A minibinder against a DUF3718 domain-containing protein

The binder covered a mostly helical surface of its target, a DUF3718 domain-containing protein from Gammaproteobacteria. Methionine, leucine, valine and phenylalanine side chains formed a hydrophobic patch there, bordered by charged and polar groups from the helices and adjoining loops. All structures and outcomes described here were computed, not measured.

Target sequence: MIKPIMGMMFLSATSVVNATEHDRMTRYCTAHADMTSTVFGLRKVEGVSLASFISQVEASGKNLNSNTRYFFTHAYNVPIKYSKKQVFDSAYELCFSSYDSLVAKK

Starting binder, 87 residues: MSALEKLKSIAKRAGESGFDNIDAYIKEVRETFPEEFKGKSKAEIAITLIFFYEIEKLSKNDDADDDFSRDAISIRDAFFEKFLKNQ

Predicted complex (target, then binder):
């Protein structure tokens, strides 16, 4: 009884953990890609460089973690003629392919 | 309508338009809040609109325990303290 139940719980827990981790990955990368595509719009505002953007965000003494900086930097590195959707898709793929590295060491 | 609700409304419309015309919304912020944003740069206003919009989207996710969500919330709260005291 206990061993079959634990075996089923292990398989169920493994499936739930994998589904939960994939769902976390999807939400994490969607949020970063969405913000990246939105930050991309700042390149069209006069006087808003990446350095100026980061400085303004950190002016209150809040330091951005390296993952957040990474995606803000991506927004400024993609071709300026990208559409908002192209920026989103580019950032999402970058995030998805790098997810383990992004969440392992922040 | 409160100042916070007005700012959220401007930010929502700016974000729904893709932020492609952000200069128009910067102008609207300055016209709507002449004292609150007096002396604020285009960069400060643009950043405010972006974080108010994006945080509204994040607030619908109760699993906001990742590094990005924590950063975004912290930034919004810092801007809120600077702008929207005494709602």
């Amino acid at each position: 009884m206990i061993k079959p139940i634990m075996g089923m719980m292990f398989l169920s827990a493994t499936s739930v953990v994998n589904a939960t981790e994939h769902d976390r990955m999807t939400r994490y990368c969607t949020a970063h890609a969405d913000m990246t595509s939105t930050v991309f719009g700042l390149r069209k505002v006069e006087g808003v460089s990446l350095a100026s953007f980061i400085s303004q965000v950190e002016a209150s003494g809040k330091n951005l973690n390296s993952n957040t900086r990474y995606f803000f930097t991506h927004a400024y590195n993609v071709p300026i003629k990208y559409s908002k959707k192209q920026v989103f898709d580019s950032a999402y793929e970058l995030c998805f392919s790098s997810y383990d590295s992004l969440v392992a060491k922040k | 309508m409160s100042a916070l609700e007005k700012l959220k409304s401007i930010a929502k419309r700016a974000g729904e338009s893709g932020f492609d015309n952000i200069d128009a919304y910067i102008k609207e912020v300055r016209e709507t809040f002449p004292e609150e944003f007096k002396g604020k740069s285009k960069a400060e206003i643009a950043i405010t609109l972006i974080f108010f919009y994006e945080i509204e989207k994040l607030s619908k996710n109760d699993d906001a325990d990742d590094d990005f969500s924590r950063d975004a919330i912290s930034i919004r709260d810092a801007f809120f303290e600077k702008f929207l005291k005494n709602q």

In the starting model, binder helix 3 lay across target M35, T38, L42 and F53, while helix 4 ran from target Y28 and H32 toward V57 and the loop holding L64 and N65. Each mutant was made from the working design, the best-scoring sequence up to that point, and compared with it.

1. I47L+D67N+F68R. Binder I47, in helix 3, had packed against target F53, Q56 and V57. In helix 4, D67 had hydrogen-bonded to target Y28, N65 and N67, and F68 had rested on target A31, H32, M35 and T68. The mutant scored far below the starting design. It could not be placed reliably on the target. A charged arginine on a largely nonpolar patch was a plausible cause, though the mutations were not separated.

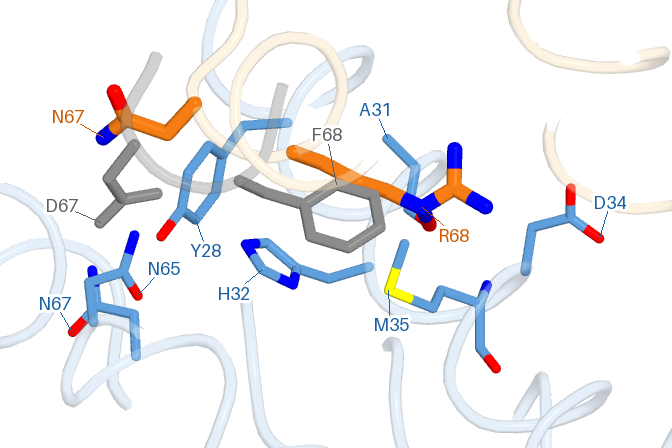
Binder F68R and D67N near target Y28, H32, M35 and N65, with old side chains in gray, new ones in orange and target residues in blue. These views use one predicted model apiece and draw its polar contacts as dashes; a bond that most other predictions lack is treated as absent in the text.

2. D65N. Binder D65, in the loop before helix 4, had made no lasting contact with the target. The mutation was computed to be unfavorable. The asparagine made none either, but binder D66 left target Y28, and binder D67 and D71 each lost a hydrogen bond to target N65, despite some new packing along helix 4. Removing the charge may have altered how the loop sat.

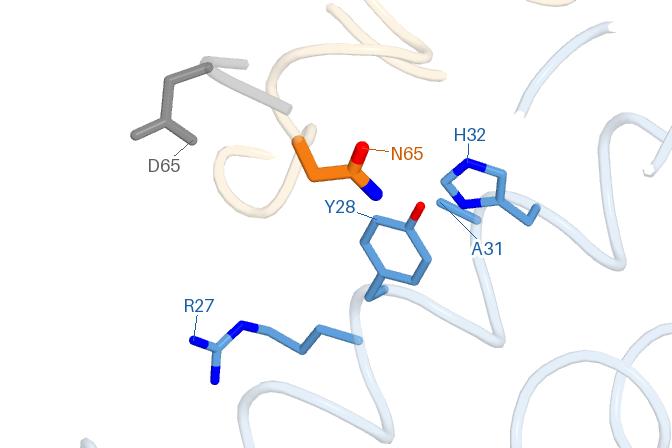
Binder D65N near target R27, Y28, A31 and H32, with the old binder overlaid on the new pose.

3. D63L+D66S+F68V+F79Y. In the binder loop, D63 had formed a salt bridge with target R27, and D66 had leaned on target Y28. In helix 4, F68 had covered target A31, H32, M35 and T68, while F79 had only grazed target Q56. This set was predicted to strengthen binding greatly and became the working design. V68 kept target A31, H32 and M35, and Y79 packed against target F53 and Q56, whereas L63 made only glancing contact and S66 nothing steady. A smaller residue at 68 may have let helix 4 settle better, but no single mutation could be credited.

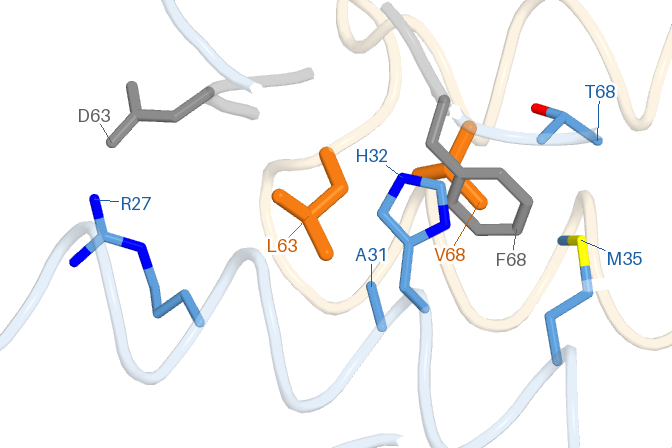
Binder F68V and D63L with target R27, A31, H32, M35 and T68.

4. N21D+I50A+S74E. Binder N21, in a loop, had had no steady partner; I50, in helix 3, had touched target T38 and L42; and S74, in helix 4, had touched target K62. The mutant scored above the working design and replaced it. A50 retained only target L42, E74 stayed against target K62, and D21 remained free. Nearby, binder F19 reached target G41, and binder D20 regained a salt bridge to target K44 lost in the previous step. The alanine may have allowed a closer approach, and the glutamate offered the lysine an opposite charge, but their contributions were unresolved.

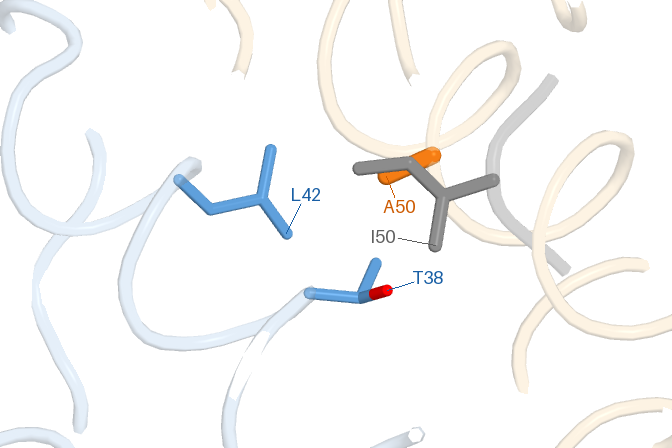
Binder I50A with target T38 and L42.

5. A43F+I75L+A78Q. Binder A43, in helix 3, had skimmed the target loop from E46 to V48. In helix 4, I75 had sat against target V57, L64 and F72, and A78 had brushed target V57 and S60. The combination was computed to be strongly unfavorable. F43 gained target V48, F53 and Q56, and Q78 hydrogen-bonded to target S60, but L75 kept only target V57. The added contacts perhaps failed to make up for a poorer fit in the hydrophobic patch.

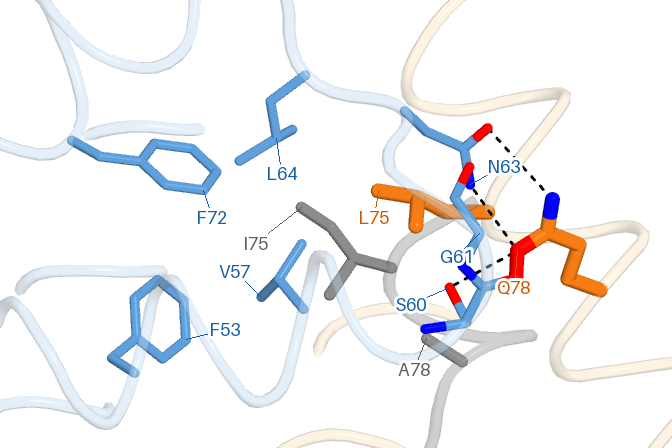
Binder I75L and A78Q with target V57, S60, L64 and F72.

6. I47V+F51H+E54D+A78P. Along binder helix 3, I47 had touched target L42 and F53, F51 had touched target F53 and F72, and E54 had hydrogen-bonded to target T38 and the M35 backbone. A78 had lightly met target V57 and S60. Binding was predicted to weaken sharply, and no dependable model of the complex emerged. A polar histidine among aromatic rings, a shortened acid at 54 and a proline within helix 4 were all possible causes.

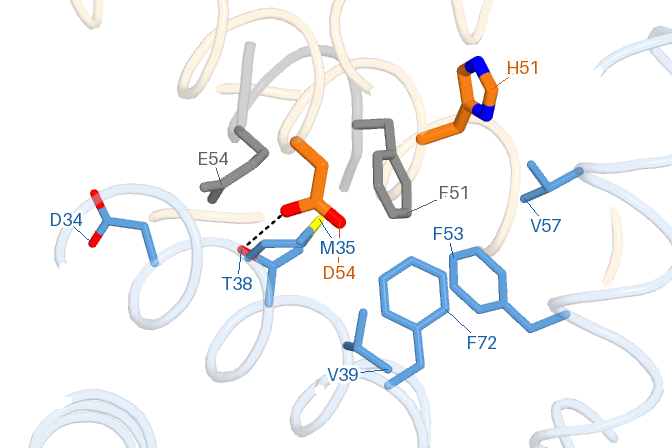
Binder E54D and F51H with target M35, T38, F53 and F72.

7. E54F. Besides making its hydrogen bonds, binder E54 had packed against target D34, M35 and T38, with its negative charge close to that of D34. The mutant scored far below the working design. The phenylalanine still touched target D34 and M35, but its ring could not make the hydrogen bonds. The glutamate's polar fit was apparently worth more than relief from the like charge.

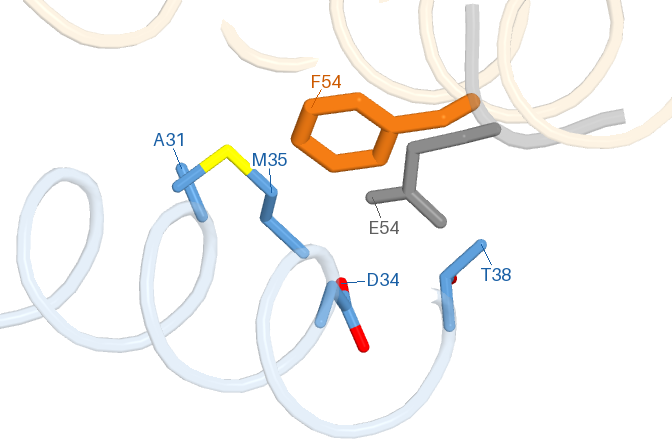
Binder E54F with target A31, D34, M35 and T38.

8. I47V. Binder I47 had lain against target L42 and F53. Predicted binding was essentially unchanged, and the working design kept its isoleucine. The valine held on to target F53 and traded L42 for target V48, suggesting that this site could accommodate a slightly smaller branched side chain.

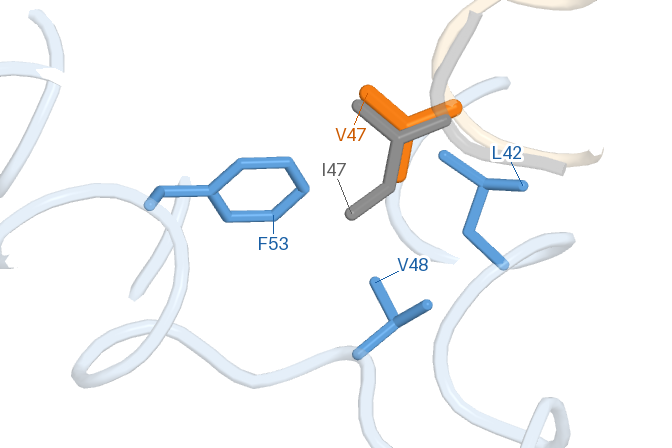
Binder I47V with target L42, V48 and F53.

9. I47V+E54K+S66D+K82E. Binder I47 had contacted target L42 and F53, and E54 target D34, M35 and T38. Loop residue S66 had just reached target A31, while K82, in helix 4, had had no regular partner. Together the mutations were computed to be highly unfavorable. K54 formed a salt bridge with target D34 and a hydrogen bond to target T38, but lacked the bond to the M35 backbone. V47 kept target F53, D66 met target Y28, and E82 stayed free. Since I47V alone had been neutral, the cost probably came from among the others.

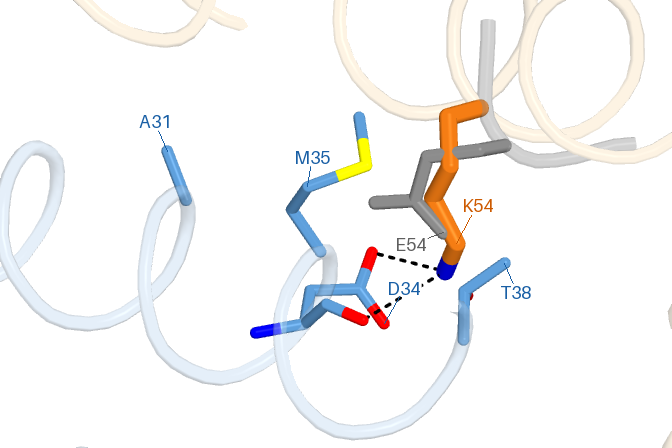
Binder E54K with target A31, D34, M35 and T38.

10. F19Y+I47Y+E54Y+L63F. In the binder loops, F19 had rested on target T38 and G41, and L63 on target R27, T30 and A31. I47 had touched target L42 and F53, and E54 had bonded to target M35 and T38. This mutant was predicted to weaken binding greatly. The binder shifted, leaving Y54 on target M35 alone and F63 on target Y28, while Y19 added target L42 and Y47 lay on target V48 and F53. The extra aromatic bulk probably did not fit the original arrangement.

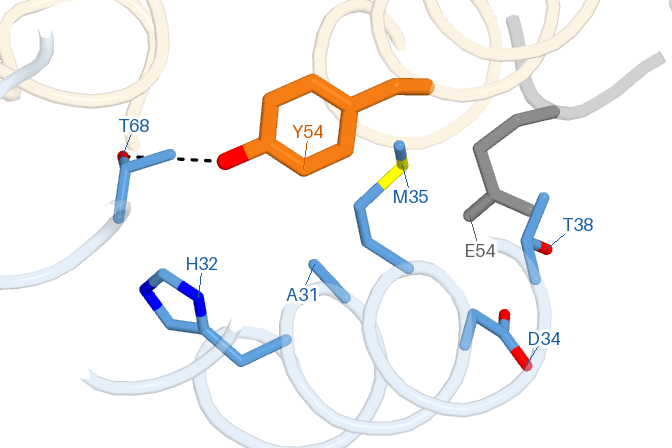
Binder E54Y with target D34, M35, T38 and their neighbors.

11. I75R. Binder I75 had nestled against target V57, L64 and F72. The substitution scored far below the working design. The arginine found no stable contact, and the binder moved, its L63 losing target T30 and A31. A long, charged side chain was most likely unable to occupy this hydrophobic site.

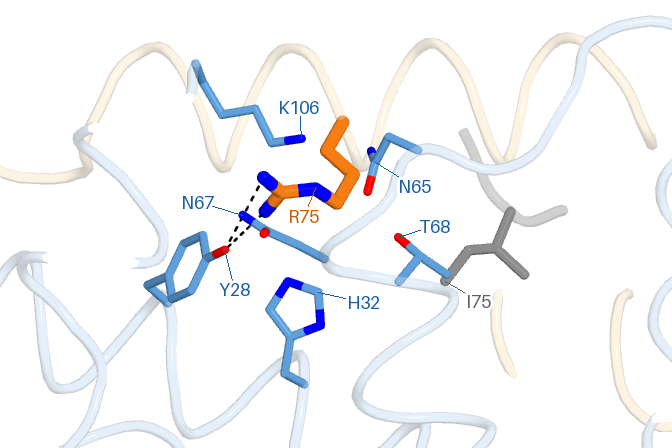
Binder I75R with target Y28, H32, N65 and T68, the old binder superimposed on the new pose.

12. F19L+D71Y+E74T+A78Y. Binder F19 had covered target T38 and G41. In helix 4, D71 had hydrogen-bonded to target T68, E74 had lain against target K62, and A78 had grazed target V57 and S60. The set was computed to be unfavorable. Y71 spread along the target loop from K62 to N65 and bonded to the N65 backbone, but not to T68. L19 moved onto target G41 and L42, T74 kept target K62, and Y78 found no steady partner. Losing the T68 bond or the acid beside K62 might have contributed.

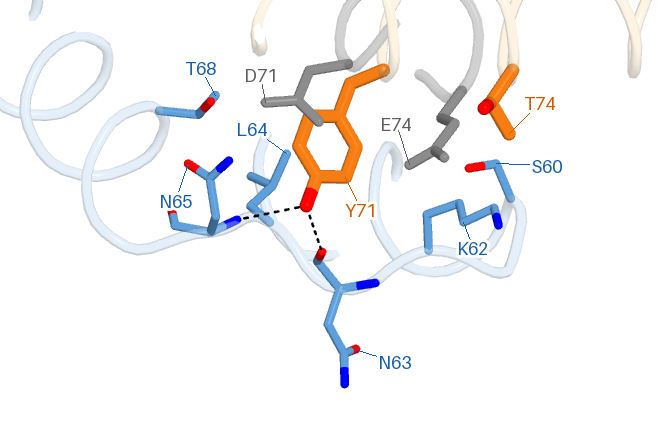
Binder D71Y and E74T with target K62, N63, L64, N65 and T68.

13. E54K. Binder E54 had sat beside target D34 while bonding to target T38 and the M35 backbone. On its own, the charge reversal was predicted to weaken binding severely. As in mutant 9, the lysine paired with target D34 and bonded to T38 but missed the M35 backbone. Binder D20 also switched its salt bridge from target K44 to K84. The glutamate's particular hydrogen-bonding geometry seemed to matter more than complementing the nearest charge.

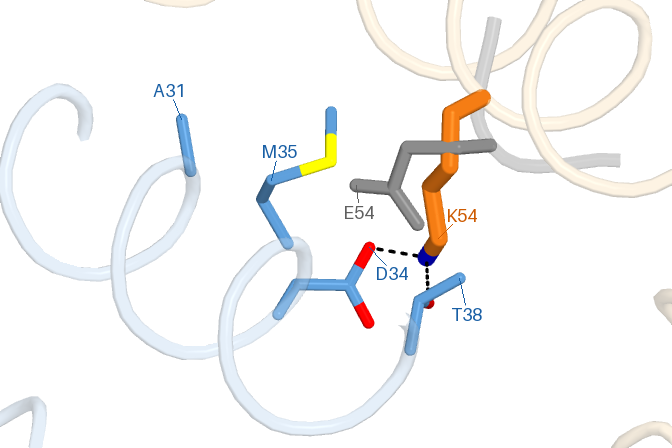
Binder E54K beside target D34, with target A31, M35 and T38.

14. S9D+F51M+E54G. Binder S9, in helix 1, had made no consistent target contact; F51 had packed against target F53 and F72, and E54 against target D34, M35 and T38. The mutant scored below the working design. D9 stayed free, M51 touched target M35, F53 and V57, and G54 scarcely reached target M35. Loss of the glutamate's hydrogen bonds was again a likely cost. The drop was milder than with the earlier replacements at 54, perhaps because glycine forced nothing into the site or because methionine partly compensated.

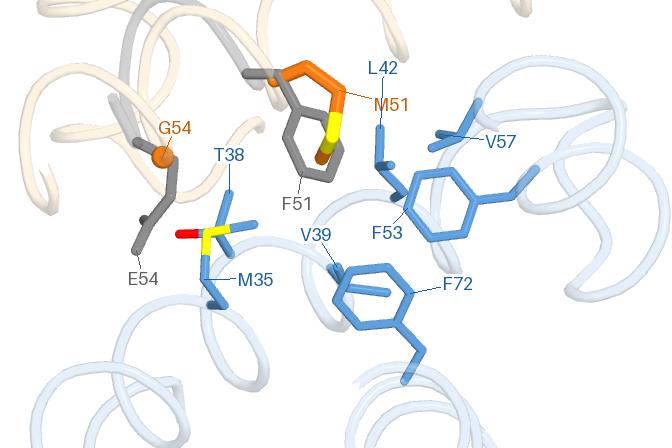
Binder F51M and E54G with target M35, T38, F53, V57 and F72.

15. D71E. Binder D71 had made a hydrogen bond from helix 4 to target T68. The mutation was computed to be favorable and was carried into the working design. The glutamate kept that bond, packed against T68 and also bonded to the backbone of target N65. The extra methylene probably gave the carboxylate enough reach to engage both. Packing nearby rearranged as well, with binder F51 exchanging target F72 for V57 and binder Y53 meeting target T38.

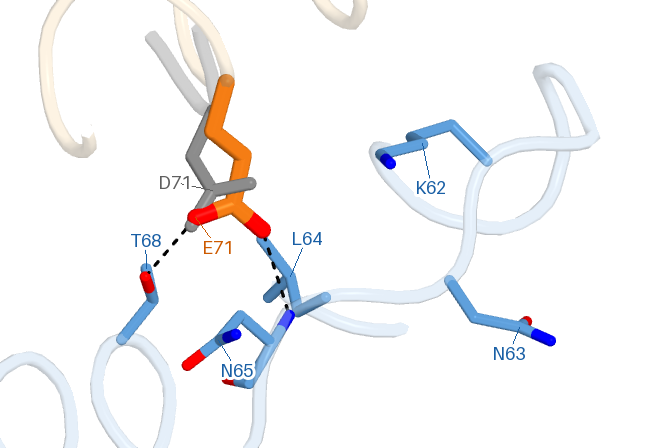
Binder D71E with target L64, N65 and T68.

16. E54T+K57A+S66W. In binder helix 3, E54 had bonded to target M35 and T38, and K57 had formed a salt bridge with target D34. Loop residue S66 had brushed target A31. The result scored far below the new working design. The binder adopted a different pose, with T54 on target M35, F53 and F72, A57 hardly reaching target M35, and W66 on target V57 and L64. Removing polar anchors while adding a large hydrophobe may have encouraged the move.

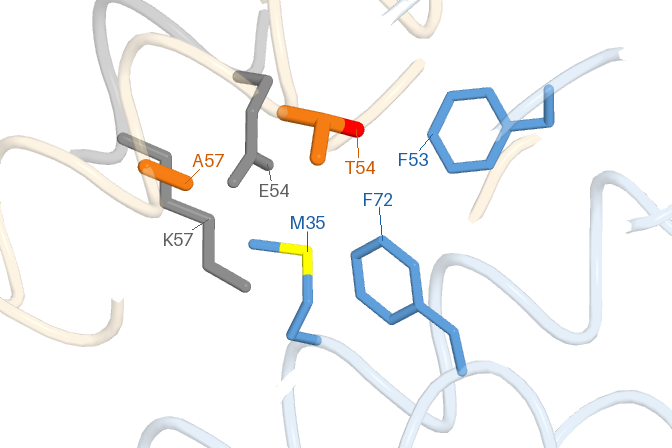
Binder E54T and K57A with target M35, F53 and F72, the old binder overlaid on the new pose.

17. T48V+L58Y+E71D. In binder helix 3, T48 had had no steady contact, and L58 had packed against target A31 and D34. E71 had linked target T68 and the N65 backbone. These mutations were predicted to weaken binding greatly. Binder V48 remained free, and Y58 kept target A31 and hydrogen-bonded to target D34. D71 retained the hydrogen bonds here but packed against target N65 instead of T68, so glutamate's advantage may have involved packing as well as reach. Undoing D71E probably cost something, although the contacts did not explain so large a drop.

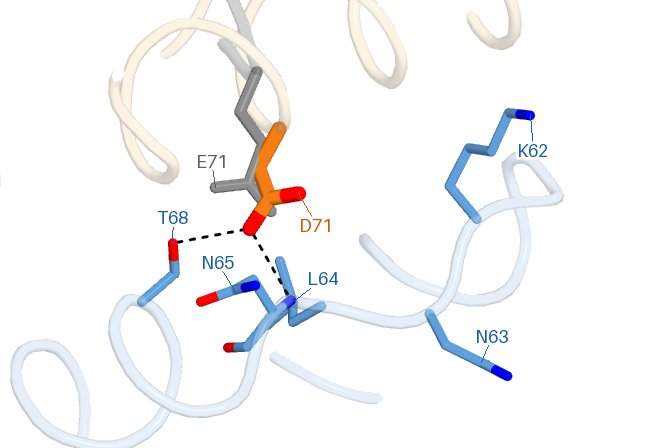
Binder E71D with target L64, N65 and T68.

The best design was mutant 15, which carried N21D+I50A+D63L+D66S+F68V+D71E+S74E+F79Y. It scored far above the start, and its interface was modelled with confidence.

Final sequence: MSALEKLKSIAKRAGESGFDDIDAYIKEVRETFPEEFKGKSKAEIAITLAFFYEIEKLSKNDLADSDVSREAIEIRDAYFEKFLKNQ

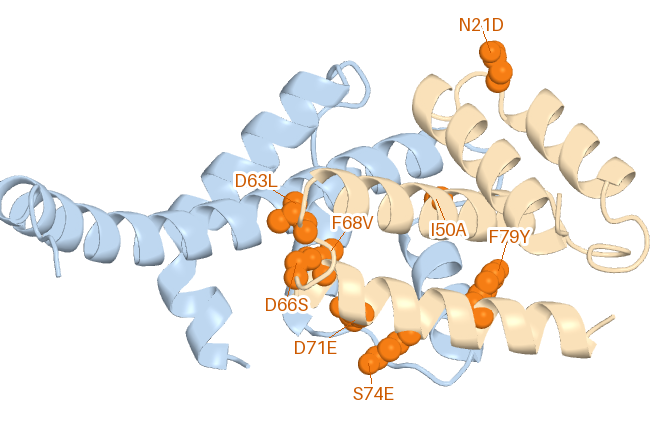
The whole final complex, with the target in pale blue, the binder in pale orange and side chains that differ from the start as orange spheres.

The predictions favored a binder that laid helices 3 and 4 across the hydrophobic patch and held its edges with glutamates. Binder E54 bonded to target T38 and the M35 backbone, and every mutant replacing it scored lower, including the single changes to phenylalanine and lysine. Binder E71 engaged target N65 and T68 and outscored aspartate. Between them, the models favored nonpolar side chains facing target F53 and V57: isoleucine or valine at binder position 47, isoleucine at 75 and, less certainly, phenylalanine at 51.

Smaller nonpolar residues at binder positions 50 and 68, glutamate at 74 beside target K62, and tyrosine at 79 beside target Q56 were favored too, though only within combinations. The best model also kept binder K57 paired with target D34. The predictions argued against arginine at 75 and against reversing the charge at 54 to suit target D34. They also discouraged added aromatic bulk at 43, 47, 58, 63, 66, 71 or 78, although those changes were never tested alone.